# Substitutions in a nanobody against an OsmC family protein

The starting design was a 112-residue nanobody (VHH) modeled against an OsmC family protein from Acinetobacter baumannii.

Target sequence: MVNTAQAQSTSTPYRVTLTDPSGHQWFADEPTDKGGQDTAPNPVQLLLSALGACTTITLEMYANHKGIKIEHVQVDLALNPNGDPEAGQNNIERKITLKGEFTEDQHKRLLCTRQISQNPYPIRVLPS

Starting nanobody: EVQLVESGGGLVQAGGSLRLSCVASGIDIFFFAHAWYRQPPGNERDWVATIEFILLEYADSVKGRFTVSRDNAKNTLYLQMNSLEPEDTATYYCWDFMYDIWGQGTLVTVSS

The two are predicted to dock like this:
Amino acid sequence: MVNTAQAQSTSTPYRVTLTDPSGHQWFADEPTDKGGQDTAPNPVQLLLSALGACTTITLEMYANHKGIKIEHVQVDLALNPNGDPEAGQNNIERKITLKGEFTEDQHKRLLCTRQISQNPYPIRVLPS
Amino acid sequence: EVQLVESGGGLVQAGGSLRLSCVASGIDIFFFAHAWYRQPPGNERDWVATIEFILLEYADSVKGRFTVSRDNAKNTLYLQMNSLEPEDTATYYCWDFMYDIWGQGTLVTVSS
């Protein structure tokens, strides 16, 4: 299955219609101080939201697979919250908050390698 | 059936480079979290690197020397290892978070 998306301008400056092959529709914009209308997330927020959604869904799928009861998953993300990354790199801070009925070992397994986002990371389009 | 198969290990001199591959079957490698771990002789498995969607994370001991990447068309995860040190000697394992599946491992030996 190939994942594709389409972005199209609208008659409203900086408001962009986003679609996928299944017919889902969502939007992007810019804040008013950047000339947009603040009617939808900006492109950086969409990028961070995609990672947050992936993290949340992966944890829910894993928990369902193992029969672990998760009541709530919250993922907070920030791009370059400490400033000054190396040239061509960006840092994403990811904080995961889990609520549910799980043991210490299950909690560690759910977080696994995810509780540390200390390394500078470039935002890259991975090769297909 | 979900499988992971590592390859590319071998003997290399300190300062050298090596590229490991992990071919996945029965799972879509770009959707979930995957990681490289290593087990030095006589020690426990240590986390090396993770790829999850667009996020790449590395252990402090390998930052700047190791790079994770993937080829979605070949359903393959890579670990590029540069500036190798004798302390990098270990069996390297590819790992899938969702199914908790490990490959058989591939041995890397770095001679001084």

All structures and binding outcomes here are in silico predictions rather than measurements. Residues are numbered sequentially along each chain, without an antibody numbering scheme.

The nanobody engaged the target with all three CDR loops. In CDR1, F31 touched target N3 and F32 lay against target M61. In CDR2, F53, I54 and L55 covered a helical patch formed by target L47, A50, L51 and C54, while E52 made salt bridges with target R94 and R114. Binder L55, L56 and E57 met target Y121.

In CDR3, F97 sat among target T58, Y62, R109 and R114 and made a backbone hydrogen bond to R109. Binder W95 and D100 also met that arginine, while M98 and Y99 lay along the target helix between T58 and H65.

Each design was compared with the parent sequence, meaning the best one up to that point.

## E to D at position 52

The first design modeled E to D at position 52 in CDR2, which appeared to leave binding unaffected. The shorter acid kept the salt bridge to target R94 but lost contact with R114. Elsewhere, binder M98 gained target H65, while binder F31 and L55 lost target N3 and Y121. Pairing with R94 may have been enough here. The parent sequence stayed the same.

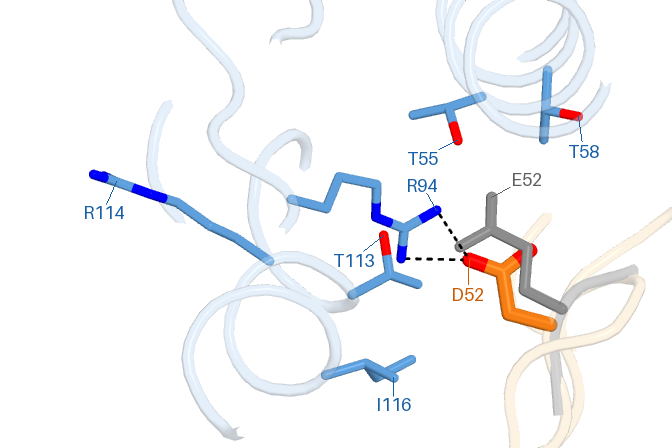
E to D at position 52 near target R94 and R114, with the old side chain in gray, the new one in orange and target residues in blue. Only one of the repeated predictions is pictured each time, with dashes for its possible hydrogen bonds; the text counts only contacts that most of the models share.

## F to Y at position 32

With F to Y swapped in at position 32, the nanobody was predicted to bind much like the parent sequence. Either ring rested on target M61, and the added hydroxyl found no new partner. This CDR1 substitution was not kept.

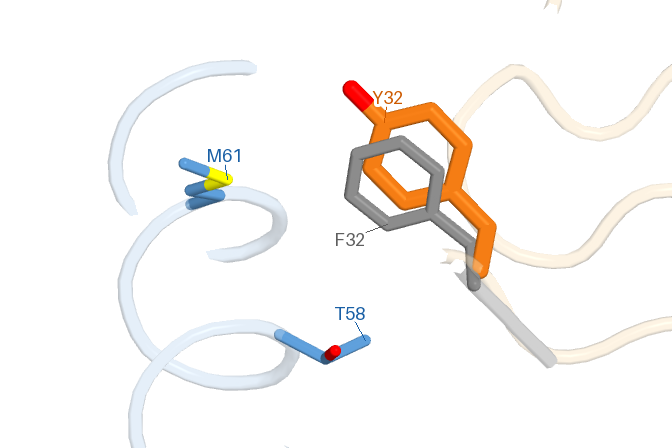
F to Y at position 32, with target T58 and M61.

## L to V at position 55

Carrying L to V at position 55, the nanobody was expected to bind less readily. This CDR2 leucine had packed against target L51 and Y121. Valine is shorter and branches nearer the backbone, so it may have fitted poorly, but the complex could not be placed reliably enough to tell. Leucine stayed.

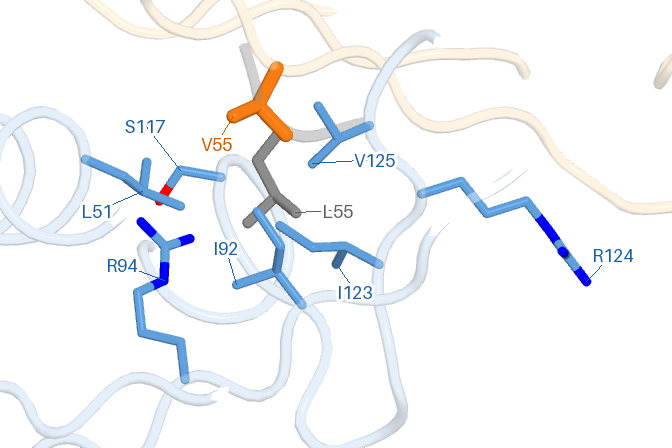
L to V at position 55, with target residues including L51, I92 and R94.

## I to A at position 51

The next design modeled I to A at position 51 in CDR2, which appeared to enhance binding. The isoleucine had only grazed target L126, and alanine made no lasting contact. However, the nanobody shifted, and its F31 left target N3 for C54 and T58. Binder L55 lost target Y121, and binder F97 lost T58.

The benefit was probably indirect, with the smaller side chain letting the loops settle differently. This design became the parent sequence.

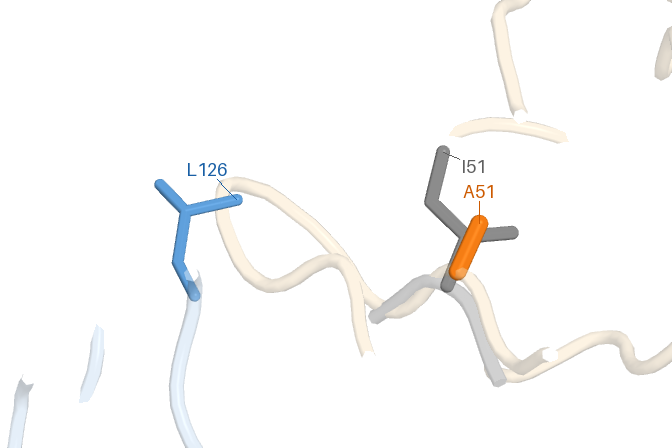
I to A at position 51, with target L126.

## L to F at position 55 and F to I at position 97

Swapping in L to F at position 55 together with F to I at position 97 gave a weaker predicted binder. In a shifted pose, binder F55 kept target L51 and I92, added L47 and lost V125. In CDR3, I97 retained the backbone hydrogen bond to target R109 but gave up the ring's packing against Y62, R109, C112 and R114. Binder M98 and Y99 also rearranged their contacts.

The lost aromatic packing was a plausible cost, but the two effects could not be separated. Neither substitution was kept.

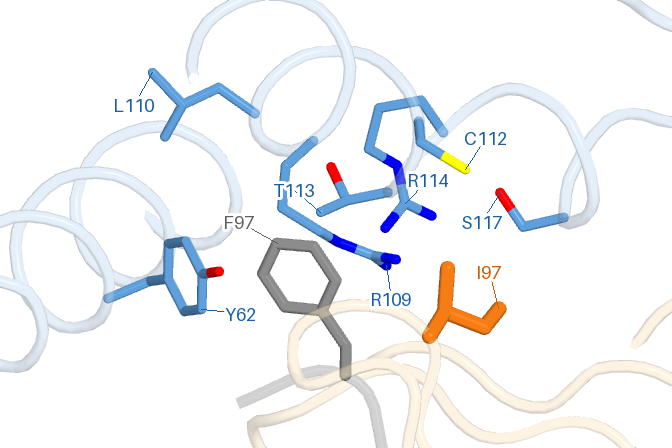
F to I at position 97, with target residues including Y62, R109, C112 and R114.

## F to W at position 97

With F to W at position 97, the nanobody was predicted to bind more readily. Tryptophan kept target Y62 and R114 and reached T58, L59 and L110, though it no longer packed against R109 or C112. The backbone hydrogen bond to R109 survived, joined by a bond from the side chain to that residue's backbone. Binder F31 also gained target M61.

The indole likely suited this site because it offers both a broader surface and an NH donor that phenylalanine lacks. This design became the parent sequence, now carrying A51 and W97.

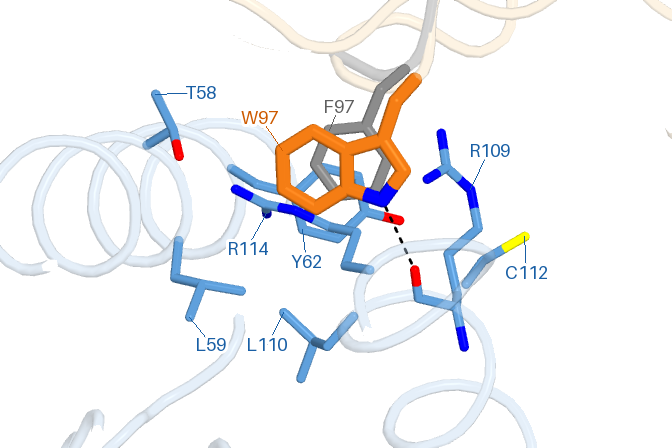
F to W at position 97, with target T58, L59, Y62, R109, L110 and R114.

## F to W at position 53

Modeled in CDR2, F to W at position 53 appeared to impair binding severely. Tryptophan met the same target residues as phenylalanine, A50, L51 and C54, but the pose moved and binder F31 lost target M61. The patch may have been unable to take a larger ring without displacing the nanobody. The substitution was dropped.

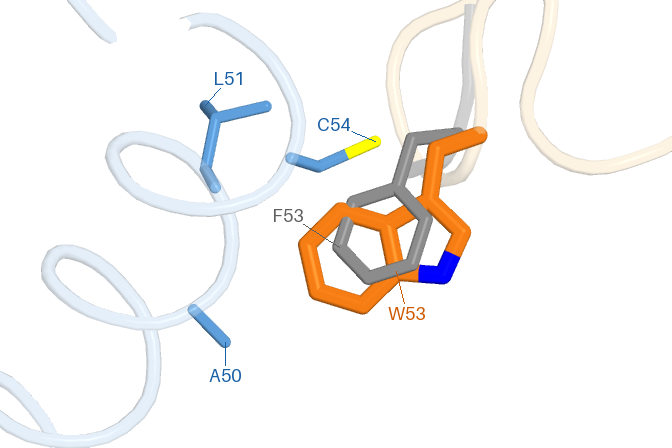
F to W at position 53, with target A50, L51 and C54.

## I to L at position 54

Swapping I to L at position 54 left a weaker binder in the prediction. Both isomers packed on target L47, although the pose changed. The contacts did not explain the loss, but branching may have mattered to the shape of CDR2. Isoleucine stayed.

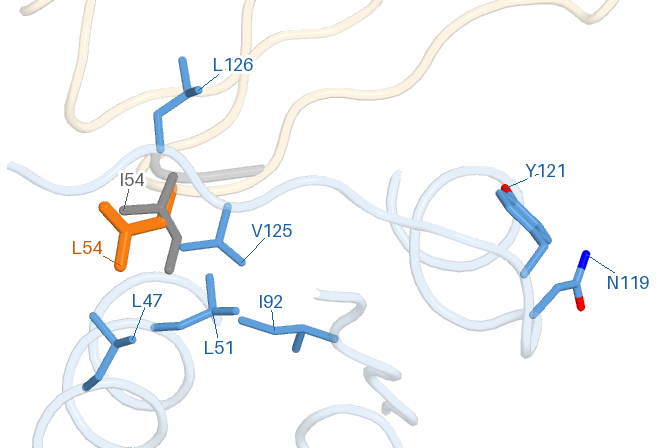
I to L at position 54, with target residues including L47, L51 and I92.

## L to H at position 55

Bearing L to H at position 55, the nanobody was expected to bind less readily. Histidine still met target L51 and I92, in a shifted pose. A flat, polar ring probably matched these aliphatic partners less well, and the earlier valine result suggested that shape mattered alongside hydrophobicity. The parent sequence was retained.

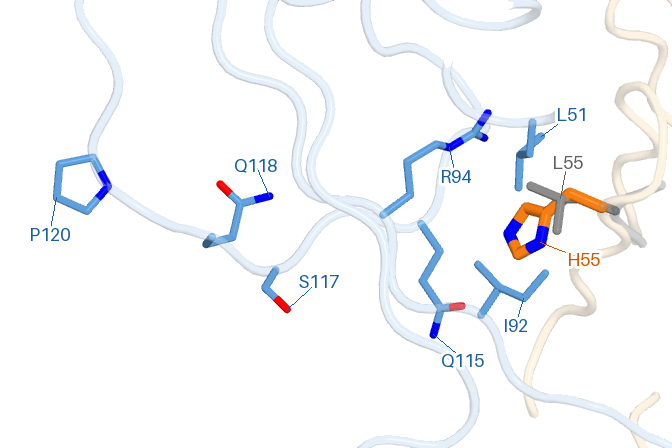
L to H at position 55, with target residues including L51, I92 and R94.

## D to E at position 96

This design modeled D to E at position 96 in CDR3, which appeared to make no real difference to binding. Aspartate had only brushed target R109, and glutamate found no stable partner as the pose shifted. The longer acid was tolerated but not adopted.

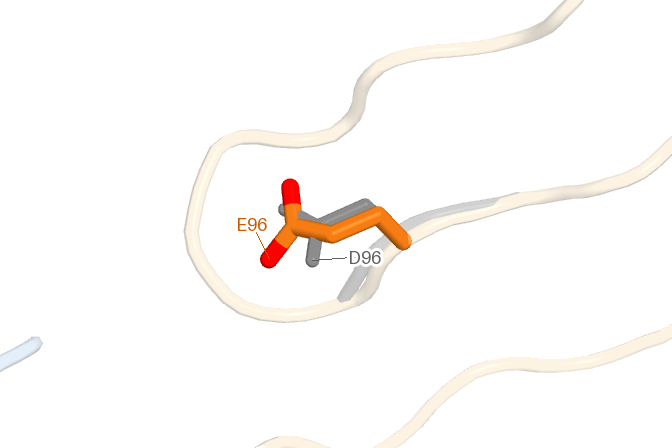
D to E at position 96, with no target residue near enough to be drawn.

## M to W at position 98

With M to W swapped in at position 98, the predicted result was a weaker binder. Both side chains lay against target M61, Y62 and H65, but the pose changed. Binder D100 gained a salt bridge to target R109, while binder F31 lost target T58 and M61 and binder W97 lost L110.

The rigid ring seemed to disturb neighboring packing that flexible methionine had allowed, and the new salt bridge did not compensate. Methionine stayed.

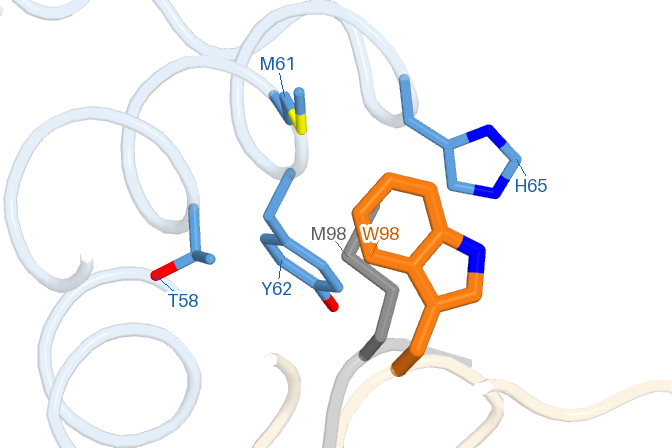
M to W at position 98, with target T58, M61, Y62 and H65.

## F to M at position 53

Given F to M at position 53, the nanobody was computed to bind less readily. Methionine still reached target A50, L51 and C54, with a shift in pose. Taken with the tryptophan result, this suggested that the patch suited the particular size and flat face of a phenyl ring. The substitution was not kept.

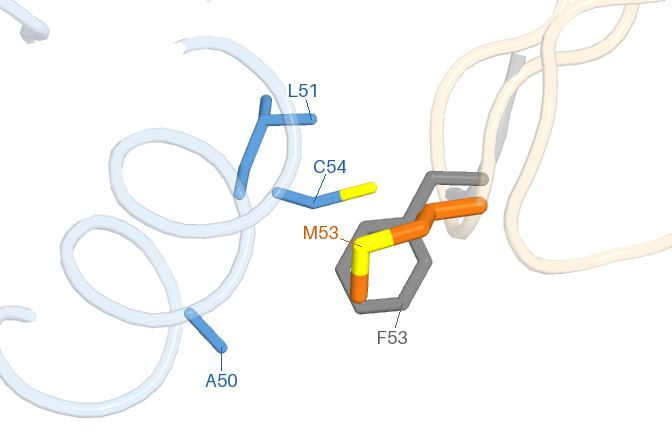
F to M at position 53, with target A50, L51 and C54.

## D to L at position 96

When D to L at position 96 was modeled, binding appeared to fall sharply. Leucine had no steady target partner, the pose shifted, and neighboring W97 lost target T58. Since glutamate had been tolerated, an acidic or polar group here may have supported the shape of CDR3 or complemented the nearby target arginines. Aspartate stayed.

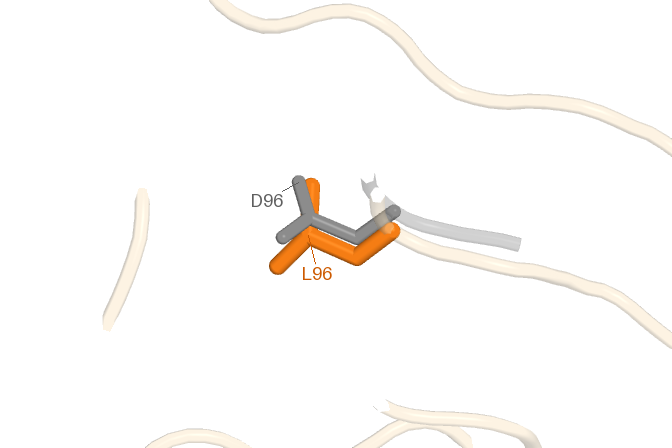
D to L at position 96, with no target residue close enough to appear.

## F to D at position 53

Swapping in F to D at position 53 produced a far weaker predicted binder. No trustworthy pose emerged, so the new contacts were unknown. Replacing the ring that covered target A50, L51 and C54 with a small, charged group would probably sacrifice packing and carry a cost for shedding water. The parent sequence was unchanged.

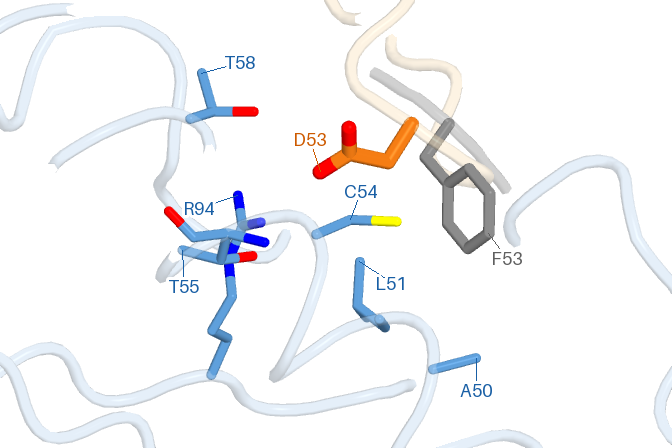
F to D at position 53, with target residues including A50, L51 and C54.

## E to R at position 52

With E to R at position 52, the nanobody was expected to bind much less readily. The salt bridges to target R94 and R114 disappeared, and the new arginine brought a positive charge close to R94. In the shifted pose it hydrogen bonded to target T58, and binder L55 gained packing on R94, but these apparently could not offset the charge reversal. The substitution was discarded.

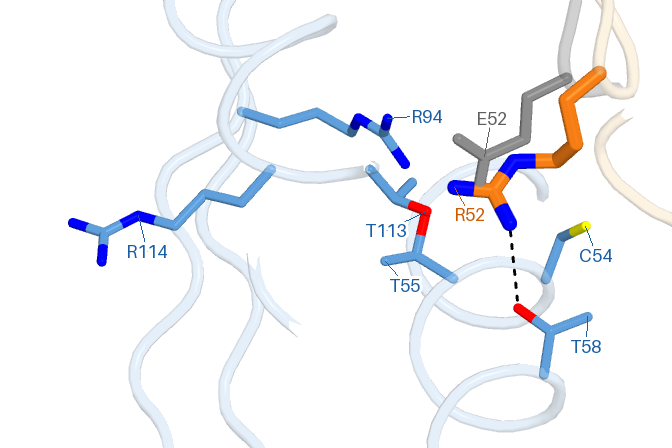
E to R at position 52, with target residues including T58, R94 and R114.

## F to V at position 53

The substitution modeled here was F to V at position 53, and it appeared to impair binding greatly. Valine touched target C54 but no longer reached A50 or L51. It was probably too short to cover the patch, whereas methionine had spanned it and cost less. Phenylalanine stayed.

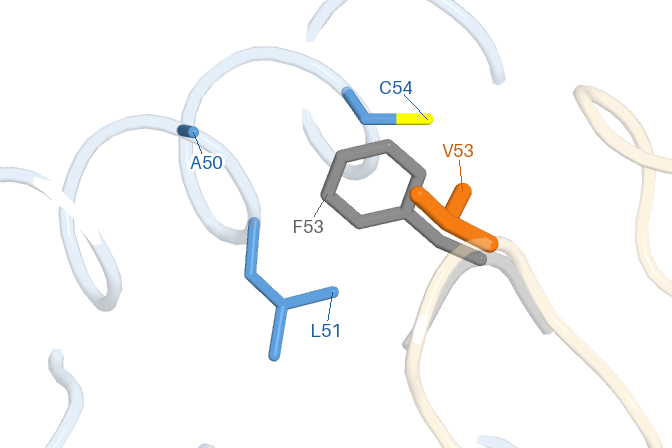
F to V at position 53, with target A50, L51 and C54.

## L to W at position 56

Swapping L to W at position 56 in CDR2 gave a weaker binder in the model. Neither side chain held a steady contact with the target. The pose shifted and the binder's framework W47 gained target I116, which left the loss unexplained. Leucine was retained.

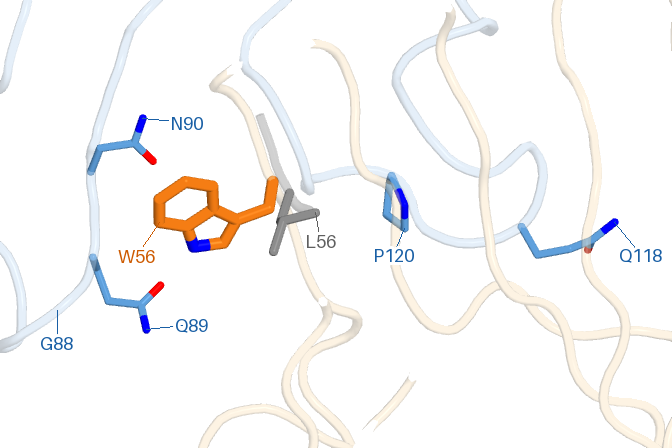
L to W at position 56, with target residues including Q89, N90 and Q118.

## E to D at position 52 and E to N at position 57

Carrying both E to D at position 52 and E to N at position 57, the nanobody was predicted to bind more readily. The pose shifted, binder D52 formed salt bridges with both target R94 and R114, and binder W95 gained packing on target R109. Binder E57 had only skimmed target I116 and S117, and N57 made no stable contact.

D52 alone had been neutral, but in an earlier parent sequence, and N57 was never tried alone. The gain therefore could not be assigned to either one. Both were carried forward.

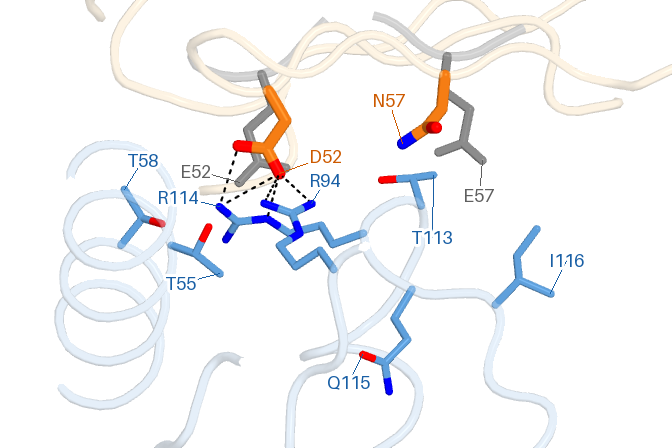
E to D at position 52 and E to N at position 57, with target residues including R94, R114 and I116.

## The resulting nanobody

The best design combined I to A at position 51, E to D at position 52, E to N at position 57 and F to W at position 97. It was predicted to bind far better than the starting design, with a confidently modeled interface.

Final sequence: EVQLVESGGGLVQAGGSLRLSCVASGIDIFFFAHAWYRQPPGNERDWVATADFILLNYADSVKGRFTVSRDNAKNTLYLQMNSLEPEDTATYYCWDWMYDIWGQGTLVTVSS

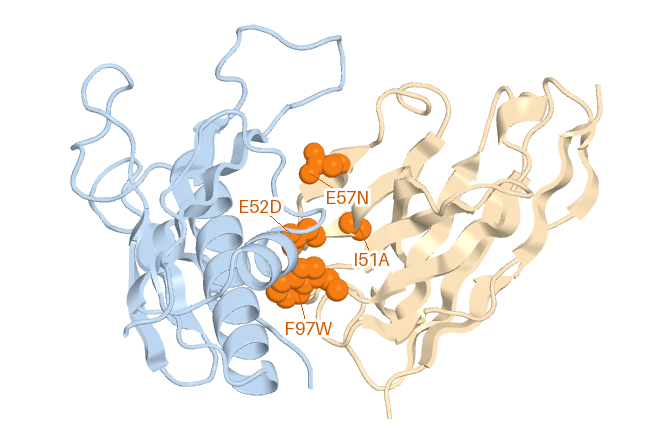
The whole final complex, with the target in pale blue, the binder in pale orange and side chains that differ from the start as orange spheres.

## What this target wants from a binder

The predictions favored closely fitted hydrophobic side chains on the target's helical surface. In the binder, that meant F53 on target A50, L51 and C54, I54 on L47 and L51, and L55 on L51, I92 and R94. In CDR3, they favored W97, which packed among target T58, L59, Y62, L110 and R114 and hydrogen bonded to the backbone at R109 and C112. Beside it, flexible M98 suited target M61, Y62 and H65.

Binder F31 and F32 added aromatic packing around target T58 and M61, and tyrosine was tolerated at position 32. Framework Y37 and W47, along with T50, rested on target T113.

The predictions also favored an acid at binder position 52, facing target R94 and R114. Positions with little direct contact mattered too: alanine was preferred at 51, either acid served at 96, and asparagine at 57 was favored in combination with D52.

The substitutions to avoid, by these predictions, were arginine at 52, leucine at 96, tryptophan at 56 or 98, and the replacements tried at 53, 54 and 55. Added bulk was favored only at position 97, where it brought new packing and hydrogen bonding together.